# Binder substitutions at a basic surface of histone H1C

An exposed leucine, set among lysines and an arginine, marks the binding site on the H15 domain of Xenopus laevis histone H1C. Variants of a 78-residue minibinder were compared at this site, each against the baseline, the best design up to that point. All structures and all shifts in binding came from computation, not from experiment.

Target sequence: SGPSASELIVKSVSASKERGGVSLAALKKALAAGGYDVERNNSRLKLALKALVTKGTLTQVKGSGASGSFKLNK

Starting binder: NDDMSDAEITRAARYITAVYRAHPDELERLLRNDPAEFRRVARRLLLEARGGEPISESHIRDYVIVLADLVNIYANYQ

A model of the two together, with the target as the first chain:
């Protein structure tokens, strides 16, 4: 079994050096490039992302809902 | 795989987070020691948090998966 969507999200955001965070579109591209089937798992990806923001692991710095930019919470 | 709406995703994230916050030590212990029991307990707690509102098996499975992810992520940072 491969890594979970949440693990891939955290890894991808952690690797980014962008000051404004990682957009949802950029995140989907990175996960897809790593082999995660973003189209088949769209809802799970969005859920994982939203749960990480709600829990406080990520900060949503732009946009609303699941659209916008995300960075690690300091 | 049926898609959840953005509103459903927002509610789902709130339920998942609320269950985690209410039971962090128990869920961590279960996930570490008895993953099958973790899934049964997580499913029950999430269904209870939803107040009996209908949910598909694929969606409740996603809730449980994401809850397990949060438990694992937090255990590694604690």
């Amino acid at each position: 079994s491969g890594p979970s969507a949440s693990e891939l999200i955290v890894k991808s955001v952690s690797a980014s050096k962008e000051r404004g965070g990682v957009s949802l579109a950029a995140l989907k591209k990175a996960l897809a490039a790593g082999g995660y089937d973003v189209e088949r798992n769209n809802s799970r990806l969005k859920l994982a992302l939203k749960a990480l923001v709600t829990k406080g692991t990520l900060t949503q710095v732009k946009g609303s809902g699941a659209s916008g930019s995300f960075k690690l919470n300091k | 795989n049926d898609d959840m709406s953005d509103a459903e995703i927002t509610r789902a994230a709130r339920y998942i987070t609320a269950v985690y916050r209410a039971h962090p030590d128990e869920l961590e212990r279960l996930l570490r020691n008895d993953p099958a029991e973790f899934r049964r307990v997580a499913r029950r707690l999430l269904l209870e948090a939803r107040g009996g509102e209908p949910i598909s098996e694929s969606h409740i499975r996603d809730y449980v998966i994401v809850l397990a992810d949060l438990v694992n992520i937090y255990a590694n940072y604690q």

## The N-terminal loop and helix 1

The first candidate combined N1E and D3K in the binder's N-terminal loop, where N1 had no stable contact and D3 hydrogen-bonded to target S43. It was predicted to bind worse. E1 found no partner, K3 only grazed S43, and binder I9 and T10 lost their packing against target K50. A lysine may be unwelcome near so basic a surface, although the two substitutions were not separated.

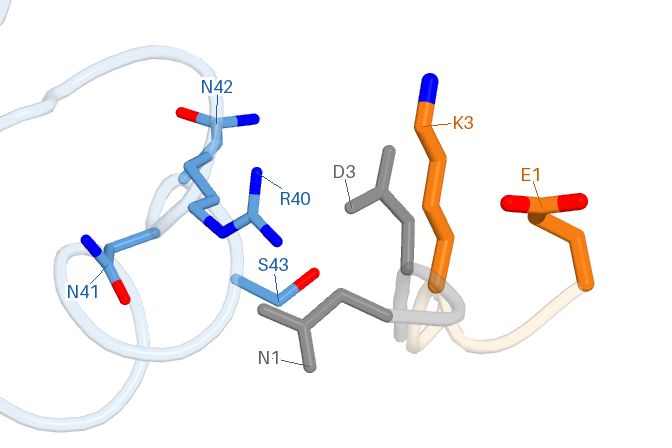
D3K and N1E near target R40, N41, N42 and S43, with old side chains gray, new ones orange and target residues blue. Only one of the repeated predictions is pictured each time, with dashes for its possible hydrogen bonds; the discussion ignores those that don't recur across predictions.

A13Y, T17H and R21E were made together in helix 1. A13 had rested against target K50 and A51, T17 against target T54 and K55, and R21 had hydrogen-bonded to the T54 backbone. Predicted binding was worse. The binder could not be placed reliably, so no contacts explained the result, but tyrosine may have been too large for the space that alanine occupied.

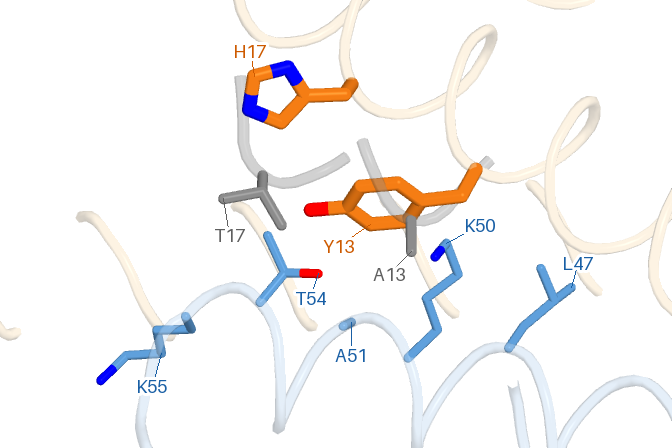
A13Y and T17H with target L47, K50, A51, T54 and K55.

T17V alone replaced the threonine lying against target T54 and K55. This candidate was predicted to bind better and became the baseline. V17 kept both contacts and added target A51. Valine resembles threonine in shape but has a methyl in place of the hydroxyl, which probably suited a patch formed by alanine and the nonpolar parts of threonine and lysine.

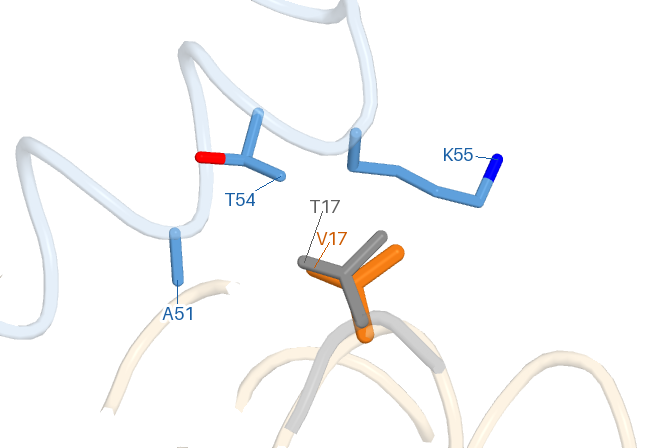
T17V with target A51, T54 and K55.

D3E lengthened the acidic loop residue that hydrogen-bonded to target S43. Predicted binding stayed about the same, and the baseline stood. E3 instead formed a hydrogen bond with target N42 and a salt bridge with target K46, while binder M4 settled against S43. Exchanging polar contacts in a loop may bring little, since water competes for them.

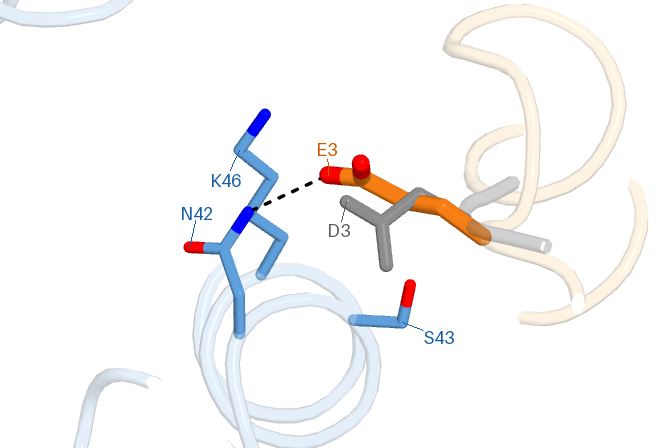
D3E with target N42, S43 and K46.

The next candidate paired I16G with V17K in helix 1. I16 had touched target L47, and V17 had covered target A51, T54 and K55. The pair was predicted to bind far worse, and no dependable model of the complex emerged. Glycine removes a hydrophobic side chain and tends to destabilize helices, while lysine would bring positive charge toward K55; either could have contributed.

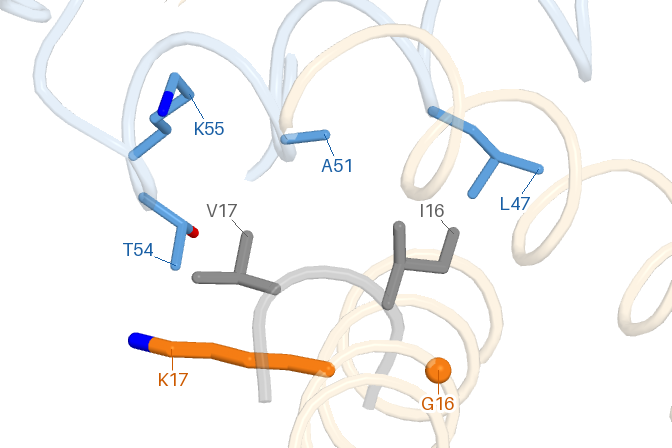
V17K and I16G with target L47, A51, T54 and K55.

V17D put an acid in place of the valine that met target A51, T54 and K55. The prediction was for worse binding. D17 retained only T54 and made no salt bridge with K55, and contacts gained elsewhere did not compensate. The position appeared to need nonpolar packing more than a charge opposite to the target's.

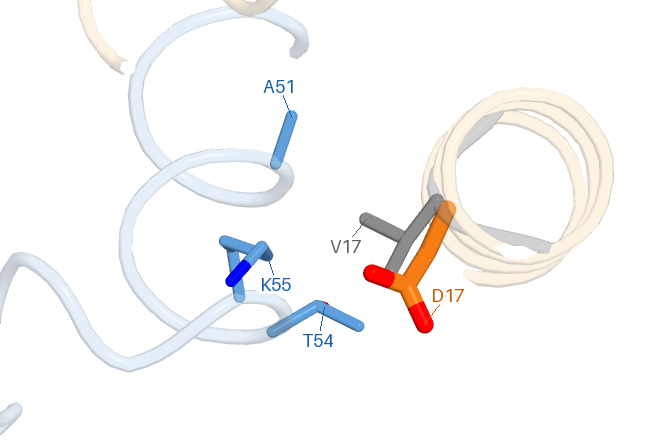
V17D with target A51, T54 and K55.

In the loop, M4Y replaced a methionine whose backbone hydrogen-bonded to target S43. Modelled binding was essentially unchanged, and the substitution was not kept. Y4 lay against S43, and binder N1 and D2 formed hydrogen bonds to that serine, but binder I9 lost its packing with target K46 and L47. Gains in the loop may have been offset by losses on the helices.

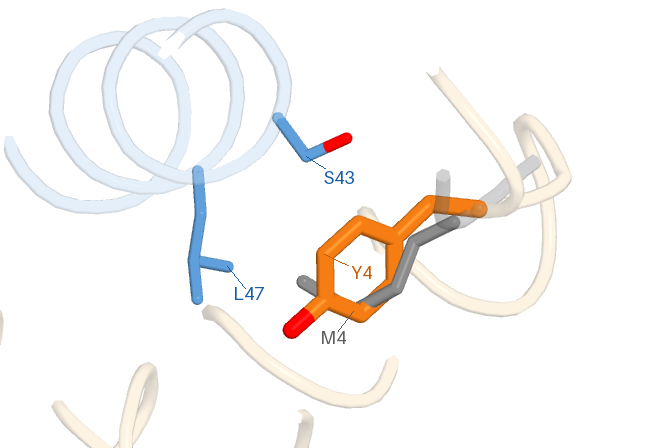
M4Y with target S43 and L47.

## Across the binder's helices

D3E, Y20F and I73L were combined in one candidate. In the baseline, D3 hydrogen-bonded to target S43, Y20 in helix 1 leaned on target K55, and I73 in helix 3 touched target S6. The combination was predicted to bind better, and all three substitutions joined V17 in the baseline.

L73 reached target E7 as well as S6, F20 stayed against K55, and E3 only brushed target N42 and S43. Binder R21 no longer sat close to the like charge of K55, although binder Y74 lost contacts with target K55 and T57. Because D3E alone had been neutral, the gain plausibly came from the nonpolar fit at position 20, 73 or both, but neither was isolated.

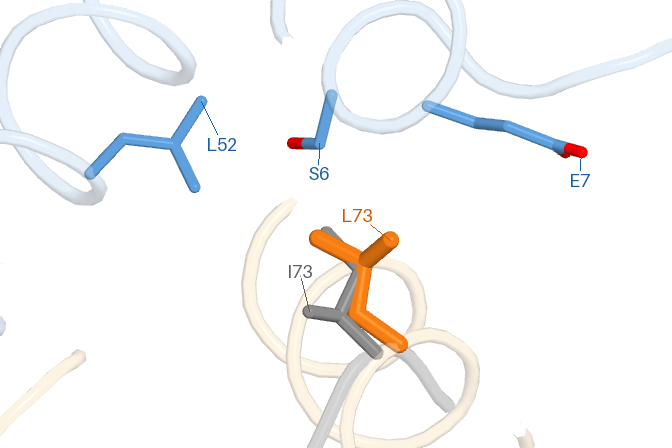
I73L with target S6, E7 and L52.

A12M enlarged a helix 1 alanine that made only marginal contact with target L47. Binding was predicted to be worse. Methionine engaged L47 no more than alanine had, while binder M4 and Y63 gained packing with target S43 and L47, respectively. These contacts did not account for the decline.

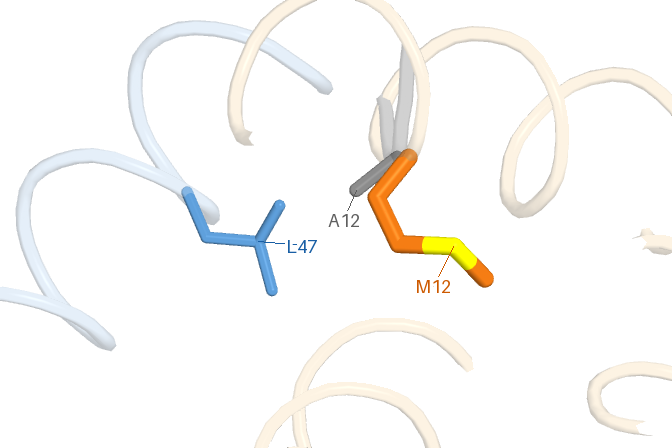
A12M with target L47.

A36R altered a helix 2 position with no lasting contact to the target. It made no appreciable difference to predicted binding and was not carried forward. R36 likewise had no partner, which probably explained the tolerance, although some contacts appeared elsewhere, including a salt bridge from binder D6 to target K46.

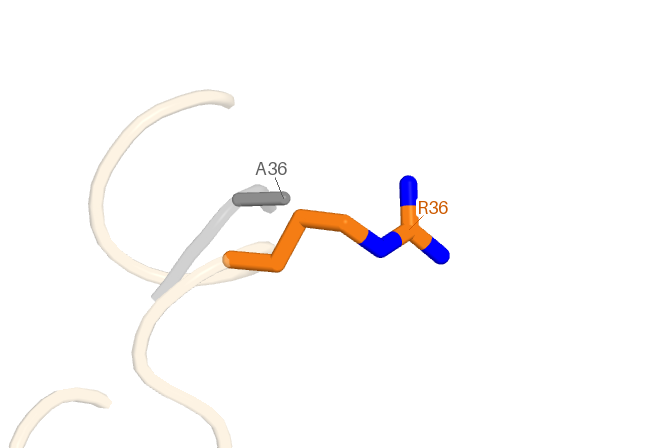
A36R, with no target residue near enough to be drawn.

Another candidate carried E3D, I9V and V17T. E3 had skimmed target N42 and S43, I9 in helix 1 had nestled among target K46, L47 and K50, and V17 had met target A51, T54 and K55. Far worse binding was predicted. D3 hydrogen-bonded to N42 and S43, and the smaller V9 kept the same partners, but T17 lost A51 and binder T10 lost K50. The earlier T17V result suggested that restoring threonine caused part of the drop; looser packing at position 9 may have added to it.

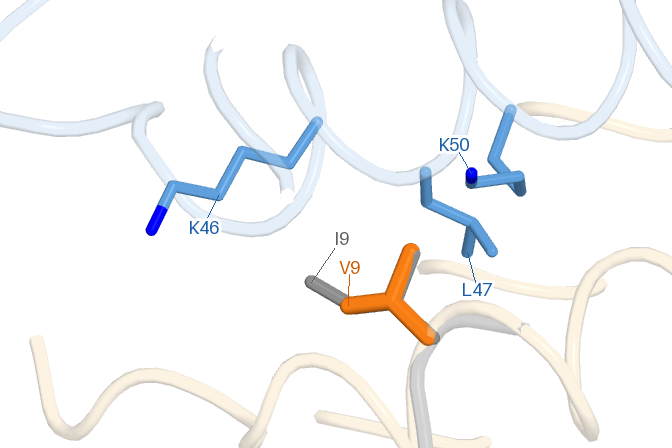
I9V with target K46, L47 and K50.

## The surface around target R44 and L47

D62Q and N72G both lay in helix 3. D62 had packed against target R44 and formed a salt bridge with it, whereas N72 had no consistent contact. The candidate was predicted to bind slightly better and became the baseline. Q62 preserved the packing and hydrogen-bonded to R44, and G72 remained out of contact. A neutral amide thus seemed an adequate partner for the arginine, but the source of the small gain was unclear.

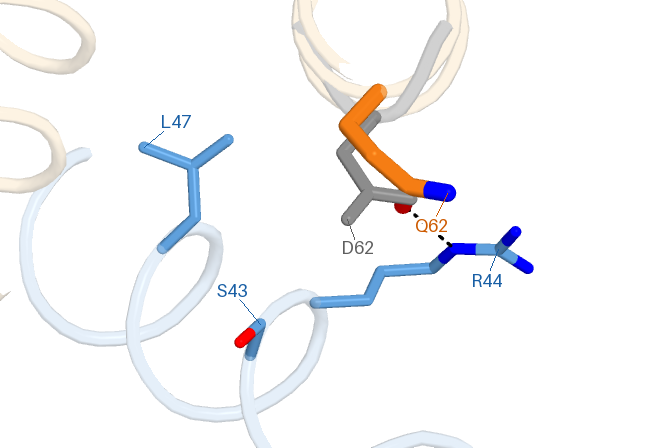
D62Q with target S43, R44 and L47.

I9H, I16Y and V17Q replaced aliphatic residues along helix 1. I9 had contacted target K46, L47 and K50, I16 had shared L47, and V17 had sat on target A51, T54 and K55. This set was predicted to bind far worse and yielded no trustworthy bound arrangement. Larger, more polar side chains probably disrupted the hydrophobic face, though their individual effects could not be distinguished.

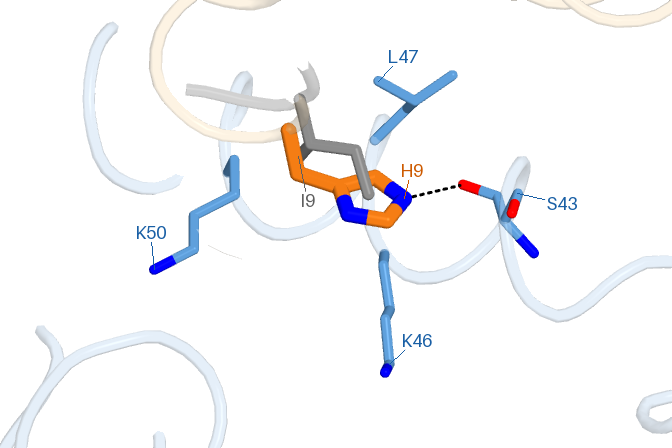
I9H with target S43, K46, L47 and K50.

Q62D restored aspartate where glutamine had packed against and hydrogen-bonded to target R44, leaving binder G72 in place. Predicted binding was about level, so the baseline was retained. D62 regained the salt bridge, while binder M4 lost its backbone hydrogen bond to target S43. Either residue apparently suited R44, which argued against crediting glutamine alone for the earlier slight gain.

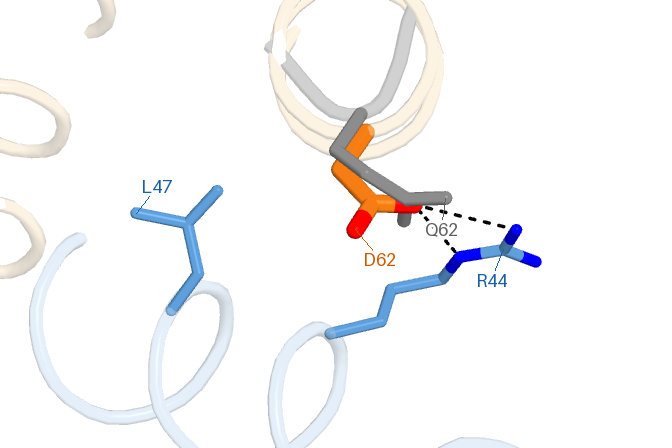
Q62D with target R44 and L47.

## The interface as a whole

The best design was the baseline established by D62Q and N72G, which also carried D3E, T17V, Y20F and I73L. It was predicted to bind far better than the start, and its interface was modelled with confidence.

Final binder: NDEMSDAEITRAARYIVAVFRAHPDELERLLRNDPAEFRRVARRLLLEARGGEPISESHIRQYVIVLADLVGLYANYQ

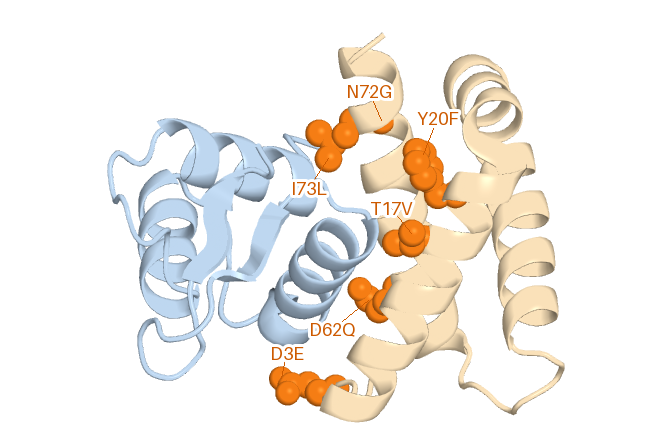
The final complex, with the target pale blue, the binder pale orange and side chains that differ from the start as orange spheres.

The predictions favored a nonpolar helix 1 face against target L47, A51 and the neighboring lysines, whose hydrocarbon stems offer packing surface. Binder I9, A13, I16 and V17 formed its core. The evidence was clearest at position 17, where valine outranked both threonine and aspartate. Support for isoleucine at 9 and 16, a small residue at 13, and phenylalanine at 20 came only from combined substitutions.

On helix 3, binder I65, V66 and L70 supplied further packing and D69 hydrogen-bonded to target S6, although none was varied. The favored design placed leucine at 73 beside target S6 and E7, and accepted either glutamine or aspartate at 62 opposite target R44. Extra polar contacts from the N-terminal loop brought little predicted benefit.

The predictions disfavored methionine at 12 and the combinations that put lysine at 3 or 17, glycine at 16, or larger polar residues along the helix 1 face. Despite the target's positive charge, they favored closely fitting nonpolar side chains at the center of the interface, with polar partners at its edges.